# Mutations in a minibinder for a DUF3298 domain-containing protein

The surface covered by this binder centred on a β-strand near the start of the target, a DUF3298 domain-containing protein from a Bacteroidales bacterium. Nonpolar side chains lined much of the strand, with charged residues at one end and a serine-rich loop at the other. A second strand and a helix lay alongside.

Target sequence: MSYETVKNYVLDLSSGELMSEGDIFSAGYDLALRPILQNALLEANDVKSIQELEDLGFFGVDEIMPNKNFLITDKGITYTFNKGEYSAYQLQIPQVFIPYPAVRSLLRENSIVSKLFRQQ

The 90-residue binder paired its own strand with the target's through backbone hydrogen bonds and laid its second helix beside the pair.

Starting binder sequence: EEEEEEELILSLQIRKKKGPENFKAQLRAYNDILWARLERVIEEFEEAVEQGEEVDEEEFRRKVRRQLRAIRLLKEIEEEFEEEEEEEEE

The predicted pose of the binder on its target:
């Protein structure tokens, strides 16, 4: 089977390291992000329920977890879930956007991401 | 303030297809972009000096280091993809 995968990297130029979710979010973020990711998927697919996502070809969304495959933008965080993680291969690779206000309580206080949120 | 406006994050997205890999072309394109950014930093400093403007040498060195760090990180990402390519049969 031939398929495309997407890998995202965020470079922290001040430290010289790749940025991780732990650099962005406080402890416990993996479970706290679940409802946020679910909502972002609903919005991305213009549906109102997980059942409707399943009808489109998604699966396992009730147990979705952040997968480290993210990009940072000036307005929020984008997650990419490669095919087979939570969606059938016939769907386009899902990408969801989370605005910073939606994760404000999860952001580490002194992170670069917190600074981007304040610049808005 | 001005330090908060100096963005220190660079986001990259790499799309990899199975089979004949074209990820090297994507990595080369990012590499060219990063080197062009470094050259721009140098050119702006040189133009300011040539025009007799006051220059901030510490800021210049900081900008150069930032671009070099990005180039180094890109090489680490390239190594990751080369390891994946070696795992595929040809």
């Amino acid at each position: 089977m031939s398929y495309e995968t997407v890998k995202n990297y965020v470079l922290d130029l001040s430290s010289g390291e790749l940025m991780s979710e732990g650099d962005i979010f406080s402890a416990g973020y993996d479970l706290a992000l679940r409802p946020i990711l679910q909502n972002a998927l609903l919005e991305a697919n213009d549906v109102k329920s997980i059942q409707e996502l399943e009808d489109l070809g998604f699966f396992g969304v009730d147990e979705i977890m952040p997968n480290k495959n993210f990009l940072i933008t000036d307005k929020g965080i984008t997650y990419t879930f490669n095919k087979g993680e939570y969606s059938a291969y016939q769907l386009q690779i899902p990408q969801v956007f989370i605005p910073y206000p939606a994760v404000r309580s999860l952001l580490r206080e002194n992170s670069i991401v917190s600074k981007l949120f304040r610049q808005q | 303030e001005e330090e908060e406006e100096e963005e220190l994050i660079l986001s990259l997205q790499i799309r990899k297809k199975k089979g004949p890999e074209n990820f090297k072309a994507q990595l080369r394109a990012y590499n060219d972009i990063l080197w062009a950014r470094l050259e721009r930093v140098i050119e702006e400093f040189e133009e300011a000096v040539e025009q007799g403007e006051e220059v901030d040498e510490e800021e210049f060195r900081r900008k150069v280091r930032r671009q070099l760090r990005a180039i180094r990180l890109l090489k680490e990402i390239e190594e990751e993809f080369e390891e994946e390519e070696e795992e595929e049969e040809e």

All structures and binding verdicts here came from computational predictions of the interface, and none was checked by experiment. A script chose the mutations, all in the binder. Each variant was compared with the parent sequence, the best design up to that point, and its mutations were carried forward only if it scored above that parent.

## p.Glu80Tyr and p.Glu84Phe

Together, p.Glu80Tyr and p.Glu84Phe were predicted to weaken binding. Both glutamates, on the binder's second helix, had formed salt bridges with target Lys7, and Glu80 had also hydrogen-bonded to target Tyr9. Binder Tyr80 only grazed these residues, and Phe84 made no lasting contact. The rings apparently gave up charge pairing without supplying useful packing.

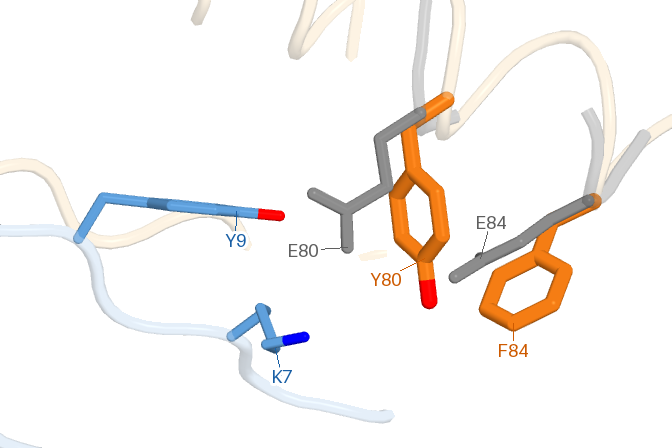
The mutations p.Glu80Tyr and p.Glu84Phe beside target Lys7 and Tyr9, with old side chains gray, new ones orange and target residues blue. Only one of the repeated predictions is pictured each time, with dashes for its possible hydrogen bonds; the text counts only contacts that most of the models share.

## p.Ile9Phe and p.Arg66Ala

The variant carrying p.Ile9Phe and p.Arg66Ala was predicted to bind better and became the parent sequence. On the binder strand, Ile9 had rested against target Met19, Ile72 and Ile112. Phe9 lost the first but added target Val10, Thr73 and Leu116. On the second helix, Ala66 met target Ser15, whereas arginine had met target Leu13. The larger ring plausibly filled the mostly nonpolar patch more completely, although neither mutation was tested alone.

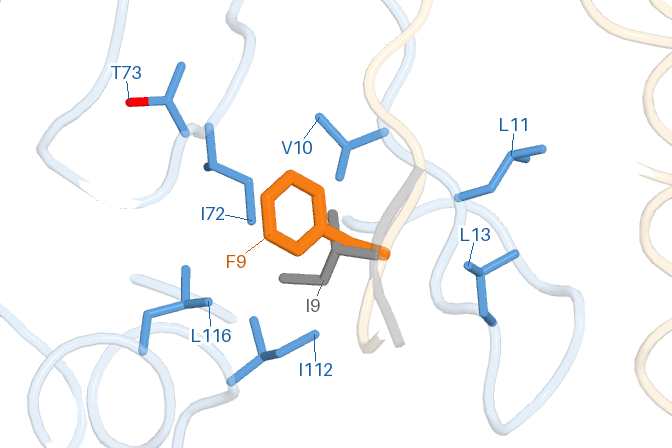
The p.Ile9Phe site among target Val10, Ile72, Thr73, Ile112 and Leu116.

## p.Leu8Arg and p.Phe81Lys

For p.Leu8Arg with p.Phe81Lys, the predicted effect was negative. In the loop before the binder strand, Arg8 kept the backbone hydrogen bond to target Leu13 but placed a positive charge near target Lys115, against which leucine had packed. Binder Lys81 largely lost phenylalanine's contacts with target Lys7 and Tyr9. Both repulsion and lost packing may have contributed.

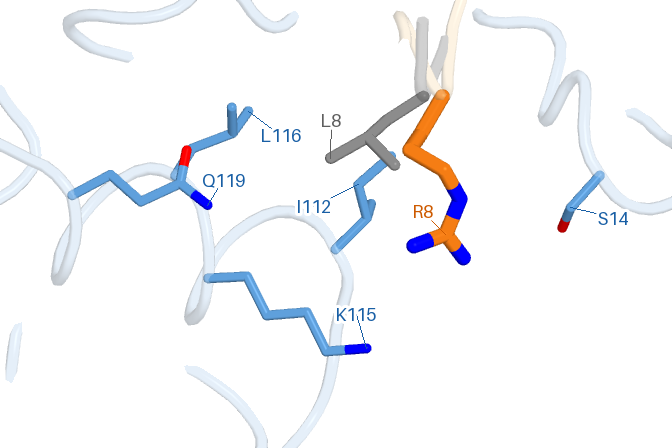
The p.Leu8Arg site near target Ile112, Lys115 and Leu116.

## p.Ser11Asn and p.Phe81Leu

The pair p.Ser11Asn and p.Phe81Leu scored above the parent sequence and was carried forward. Like serine, Asn11 on the binder strand lay against target Leu71 and hydrogen-bonded to the backbone of target Ile72. Binder Leu81 retained packing with target Lys7 but not Tyr9, and binder Gln13 lost its hydrogen bond to target Gln95. These contacts did not explain the gain.

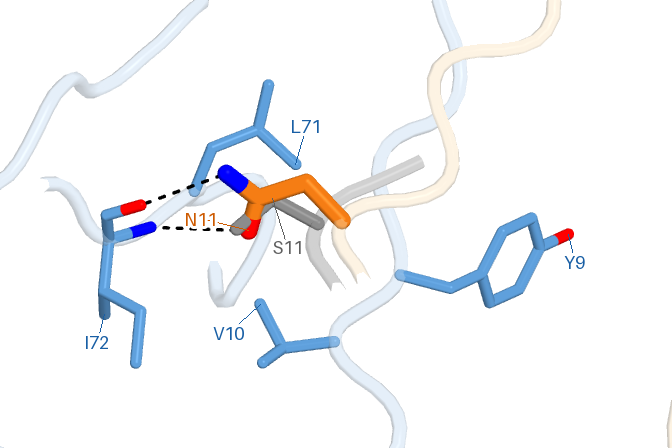
The p.Ser11Asn site with target Tyr9, Val10, Leu71 and Ile72.

## p.Leu12Gly and p.Arg37Ala

Combining p.Leu12Gly with p.Arg37Ala was predicted to be severely damaging. In the middle of the binder strand, Gly12 preserved the backbone bond to target Tyr9 but had no side chain to cover target Tyr9 and Leu11. On the first helix, Ala37 lost arginine's contact with target Leu13. Stripping this nonpolar surface of its partners was probably costly, and glycine's flexibility may also have loosened the strand.

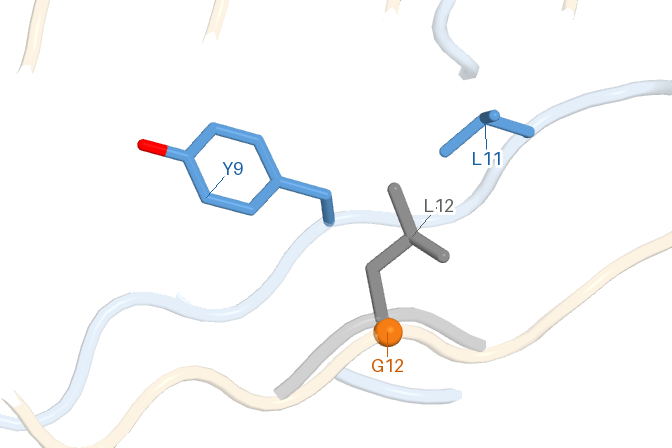
The p.Leu12Gly site opposite target Tyr9 and Leu11.

## p.Lys16Pro and p.Ile77Asn

With p.Lys16Pro and p.Ile77Asn, the variant was predicted to bind far worse. Just beyond the binder strand, Pro16 packed against target Lys7 and removed a like charge from its vicinity, but lost the backbone hydrogen bond to target Thr5. On the second helix, polar Asn77 scarcely reached target Tyr9, which isoleucine had covered. Either loss could have mattered.

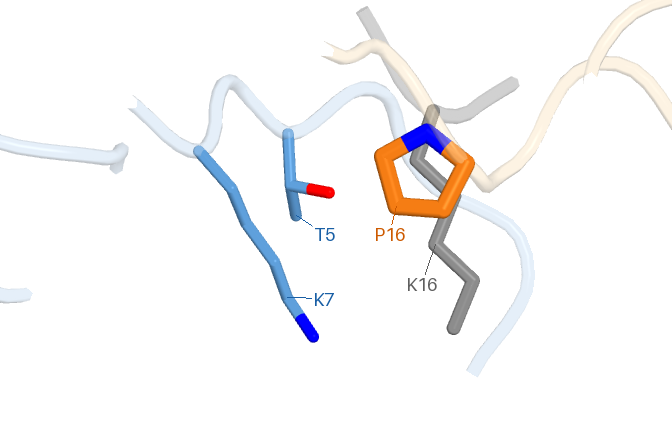
The p.Lys16Pro site beside target Thr5 and Lys7.

## p.Ala66Leu, p.Ile77Met and p.Glu84Asp

The helix mutations p.Ala66Leu, p.Ile77Met and p.Glu84Asp together scored far below the parent sequence. Each position kept its target partner: Ser15, Tyr9 and Lys7, respectively. Elsewhere, target Leu11 exchanged contacts with binder Leu10 and Leu12 for contacts with binder Leu34 and Ala70, and binder Arg62 lost its bond to the backbone of target Ser14. The altered side chains may have shifted how the binder sat, but no single cause was evident.

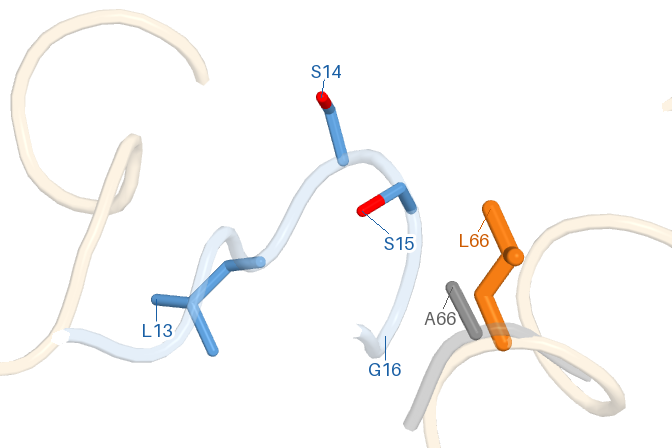
The p.Ala66Leu site by the target loop from Leu13 to Gly16.

## p.Arg15Asp and p.Lys16Pro

The combination of p.Arg15Asp and p.Lys16Pro was predicted to be tolerated, without advantage, and was not kept. At the end of the binder strand, Arg15 had formed a salt bridge with target Glu4 and leaned on target Val6; aspartate merely brushed the latter. Binder Pro16 again lost the backbone bond but lay against target Glu4, Thr5 and Val6, perhaps compensating.

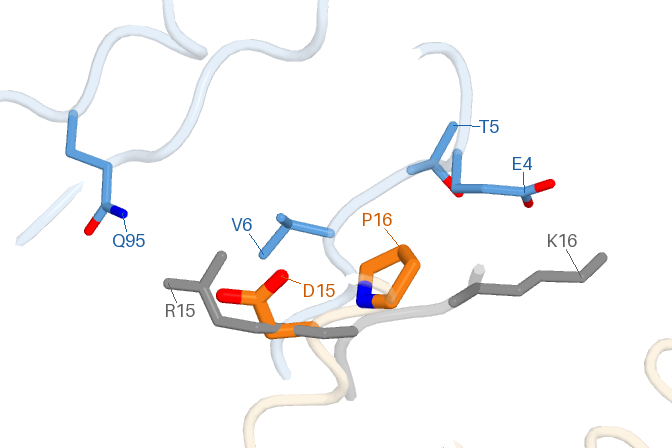
The p.Arg15Asp and p.Lys16Pro sites with target Glu4, Thr5, Val6 and Gln95.

## p.Arg15Asn, p.Lys17Gly and p.Leu68Arg

Jointly, p.Arg15Asn, p.Lys17Gly and p.Leu68Arg were predicted to strengthen binding, and all three entered the parent sequence. Binder Asn15 replaced the salt bridge to target Glu4 with a hydrogen bond. In the following loop, Gly17 gave up lysine's packing against that glutamate and only skimmed the target's N-terminal residues. Helix position 68 made no steady target contact before or after. The contacts offered no clear reason for the improvement.

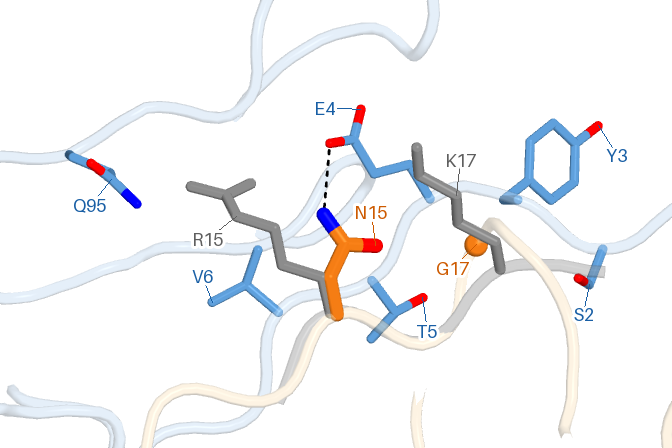
The p.Arg15Asn and p.Lys17Gly sites along target Ser2 to Val6.

## p.Phe23Leu and p.Glu44Arg

Introducing p.Phe23Leu and p.Glu44Arg left predicted binding about the same. Neither position, both on the binder's first helix, engaged the target with its old or new side chain. Binder Gln13 lost a hydrogen bond to target Asn8 at no evident cost.

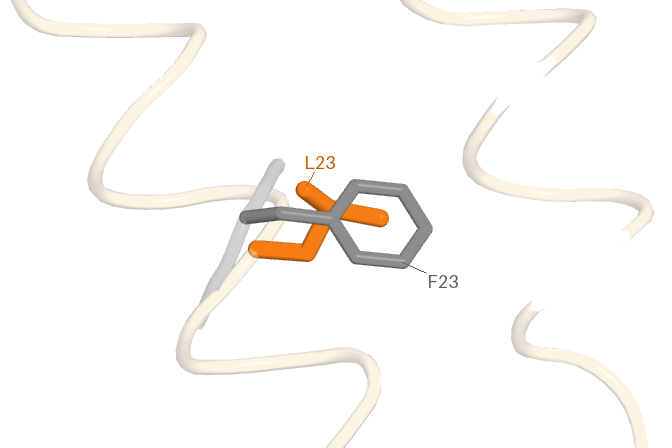
The p.Phe23Leu site, with no target residue close enough to be drawn.

## p.Leu10Lys and p.Leu73Val

The variant with p.Leu10Lys and p.Leu73Val scored roughly level with the parent sequence. On the binder strand, Lys10 kept the backbone bond to target Leu11 and the packing with target Leu13, but its side chain no longer covered the former. On the second helix, Val73 stayed against target Leu11 and traded target Glu17 for Leu18, which binder Ile77 now also reached. This new nonpolar contact may have balanced the loss.

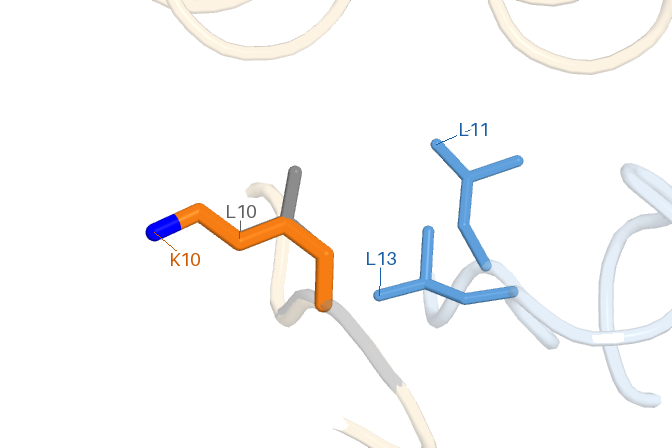
The p.Leu10Lys site beside target Leu11 and Leu13.

## p.Leu10Lys, p.Ile14Val and p.Leu73Val

For p.Leu10Lys, p.Ile14Val and p.Leu73Val together, the predicted effect was neutral. Binder Lys10 and Val73 made the same contacts as in the preceding variant. Binder Val14 preserved the backbone bond to target Lys7. Valine, β-branched like isoleucine, suits a strand, which may explain why adding it changed little.

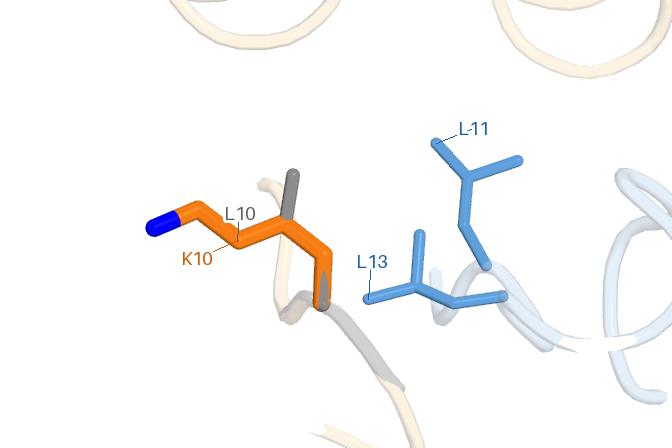
Target Leu11 and Leu13 next to the binder's p.Leu10Lys site.

## p.Leu34Lys, p.Ala66Arg and p.Leu73Lys

The set p.Leu34Lys, p.Ala66Arg and p.Leu73Lys was predicted to weaken binding. On the binder's first helix, Lys34 lost leucine's faint contact with target Leu11 and Leu13. Binder Lys73 lay against target Leu11 and Leu18, while position 66 switched from target Ser15 back to Leu13. Binder Leu10 and Arg37 both lost that leucine, and binder Arg62 lost its bond to target Ser14. The returning arginine may have displaced its neighbours, though its effect was not isolated.

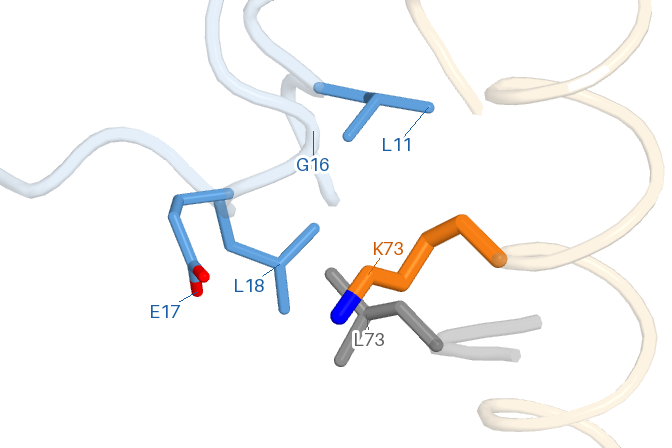
The p.Leu73Lys site among target Leu11, Gly16, Glu17 and Leu18.

## p.Leu10Lys and p.Ile14Val

With just p.Leu10Lys and p.Ile14Val, the binder was predicted to bind worse. Both strand positions kept their backbone bonds, but binder Lys10 again failed to pack against target Leu11. The same pair had been tolerated alongside p.Leu73Val, suggesting that binder Val73 had offset a cost, possibly through its contact with target Leu18.

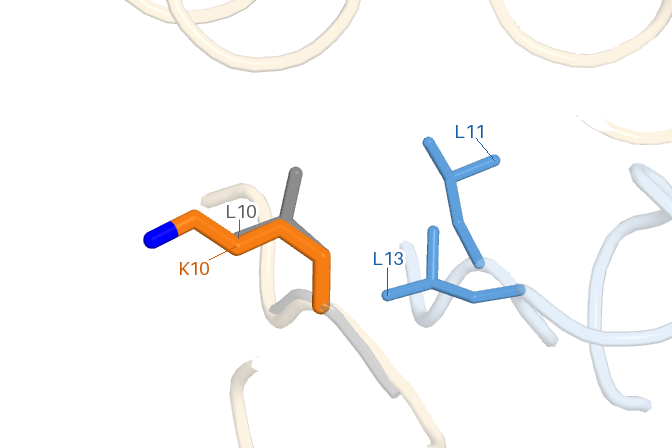
The p.Leu10Lys site with target Leu11 and Leu13.

## p.Glu7Pro and p.Lys16Pro

The loop mutations p.Glu7Pro and p.Lys16Pro made little difference to predicted binding. Binder position 7 remained at the fringe of target Leu13. Binder Pro16 lost the backbone bond to target Thr5 but packed against it and target Lys7, without lysine's like charge. Proline had now been tolerated here twice, pointing to p.Ile77Asn as the likelier cause of the large drop when those two were combined.

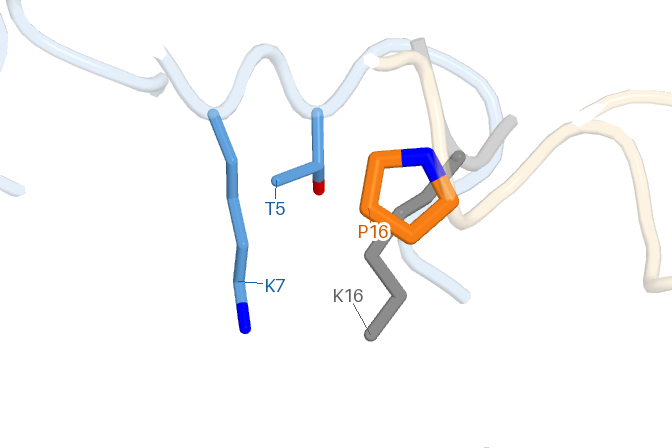
The p.Lys16Pro site near target Thr5 and Lys7.

## p.Phe9Tyr and p.Ile77Met

As a pair, p.Phe9Tyr and p.Ile77Met were predicted to be tolerated but brought no gain. Binder Tyr9 met target Val10, Ile72, Ile112 and Leu116 as phenylalanine had, consistent with a patch that accepts either ring. Binder Met77 stayed against target Tyr9, so methionine alone seemed unlikely to explain the steep fall of the earlier variant containing it.

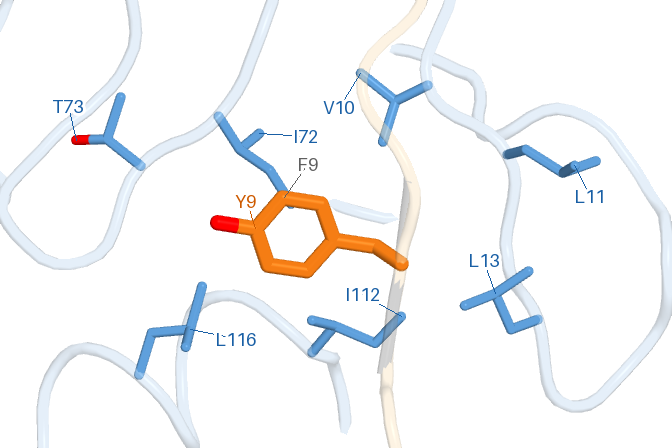
The p.Phe9Tyr site among target Val10, Ile72, Ile112 and Leu116.

## p.Glu5Ala, p.Ile14Ala and p.Leu81Asp

For p.Glu5Ala, p.Ile14Ala and p.Leu81Asp, the predicted effect was strongly negative. Binder loop position 5 lost a marginal contact with target Gln119, and helix position 81 lost equally marginal ones with target Lys7 and Tyr9. Binder Ala14 kept its backbone bond to target Lys7. Such small changes did not account for the drop, though alanine's lower strand propensity and the removal of two large nonpolar side chains may have unsettled the binder.

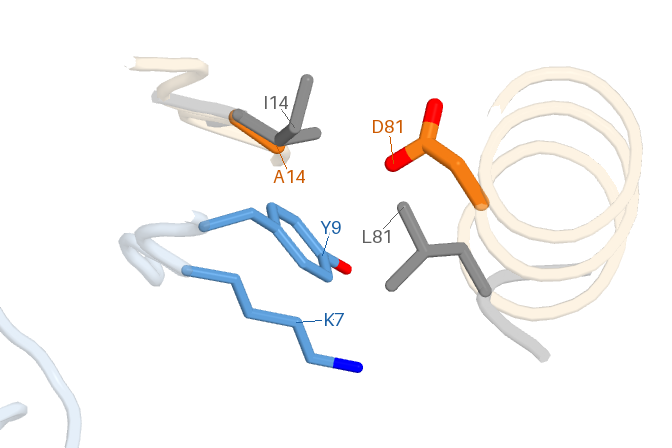
The p.Ile14Ala and p.Leu81Asp sites by target Lys7 and Tyr9.

## p.Leu10Met and p.Leu12Ile

The strand mutations p.Leu10Met and p.Leu12Ile scored about the same as the parent sequence. Binder Met10 covered target Leu11 and Leu13 as leucine had, while binder Ile12 kept target Tyr9 but lost target Leu11. Both backbone bonds survived, and similar nonpolar bulk apparently sufficed.

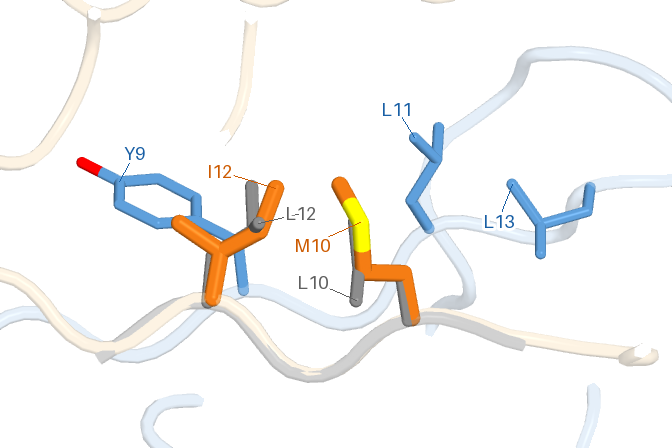
The p.Leu10Met and p.Leu12Ile sites opposite target Tyr9, Leu11 and Leu13.

## The resulting design and the target's preferences

The best design overall carried p.Ile9Phe, p.Ser11Asn, p.Arg15Asn, p.Lys17Gly, p.Arg66Ala, p.Leu68Arg and p.Phe81Leu. It was predicted to bind far better than the starting design, and its interface was modelled with confidence.

Final binder sequence: EEEEEEELFLNLQINKGKGPENFKAQLRAYNDILWARLERVIEEFEEAVEQGEEVDEEEFRRKVRAQRRAIRLLKEIEEELEEEEEEEEE

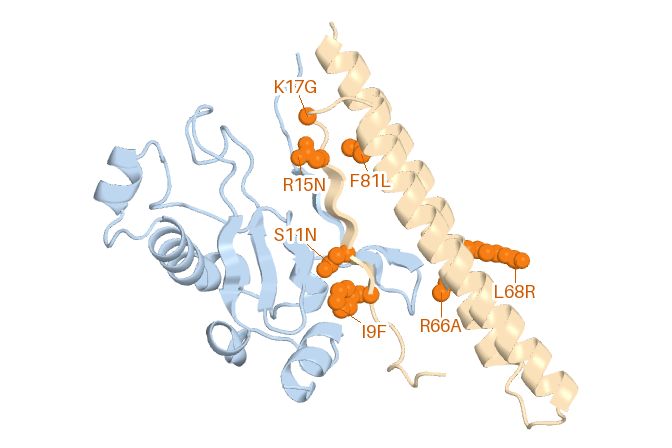
The whole final complex, with the target pale blue, the binder pale orange and side chains that differ from the start as orange spheres.

The predictions favored a binder whose backbone, at positions 8, 10, 12 and 14, paired with target Leu13, Leu11, Tyr9 and Lys7. Along this stretch they favored leucine at binder position 8, an aromatic ring at 9 against target Val10, Ile72, Ile112 and Leu116, and sizeable nonpolar side chains at 10 and 12. The best design also had isoleucine at 14 and hydrogen-bonding amides at 11, 13 and 15, although their individual contributions were unresolved. Position 16 could accept proline.

On the binder's second helix, the predictions favored small alanine at 66 beside the target loop, nonpolar residues at 73, 77 and 81, and retention of Glu80 and Glu84 near target Lys7.

Changes to avoid, inferred from variants with several mutations each, included glycine at binder position 12, alanine at 14, a positive charge near target Lys115, a bulky residue at 66, a polar one at 77 and a charged one at 81. Lysine at binder position 10 was tolerated only alongside valine at 73.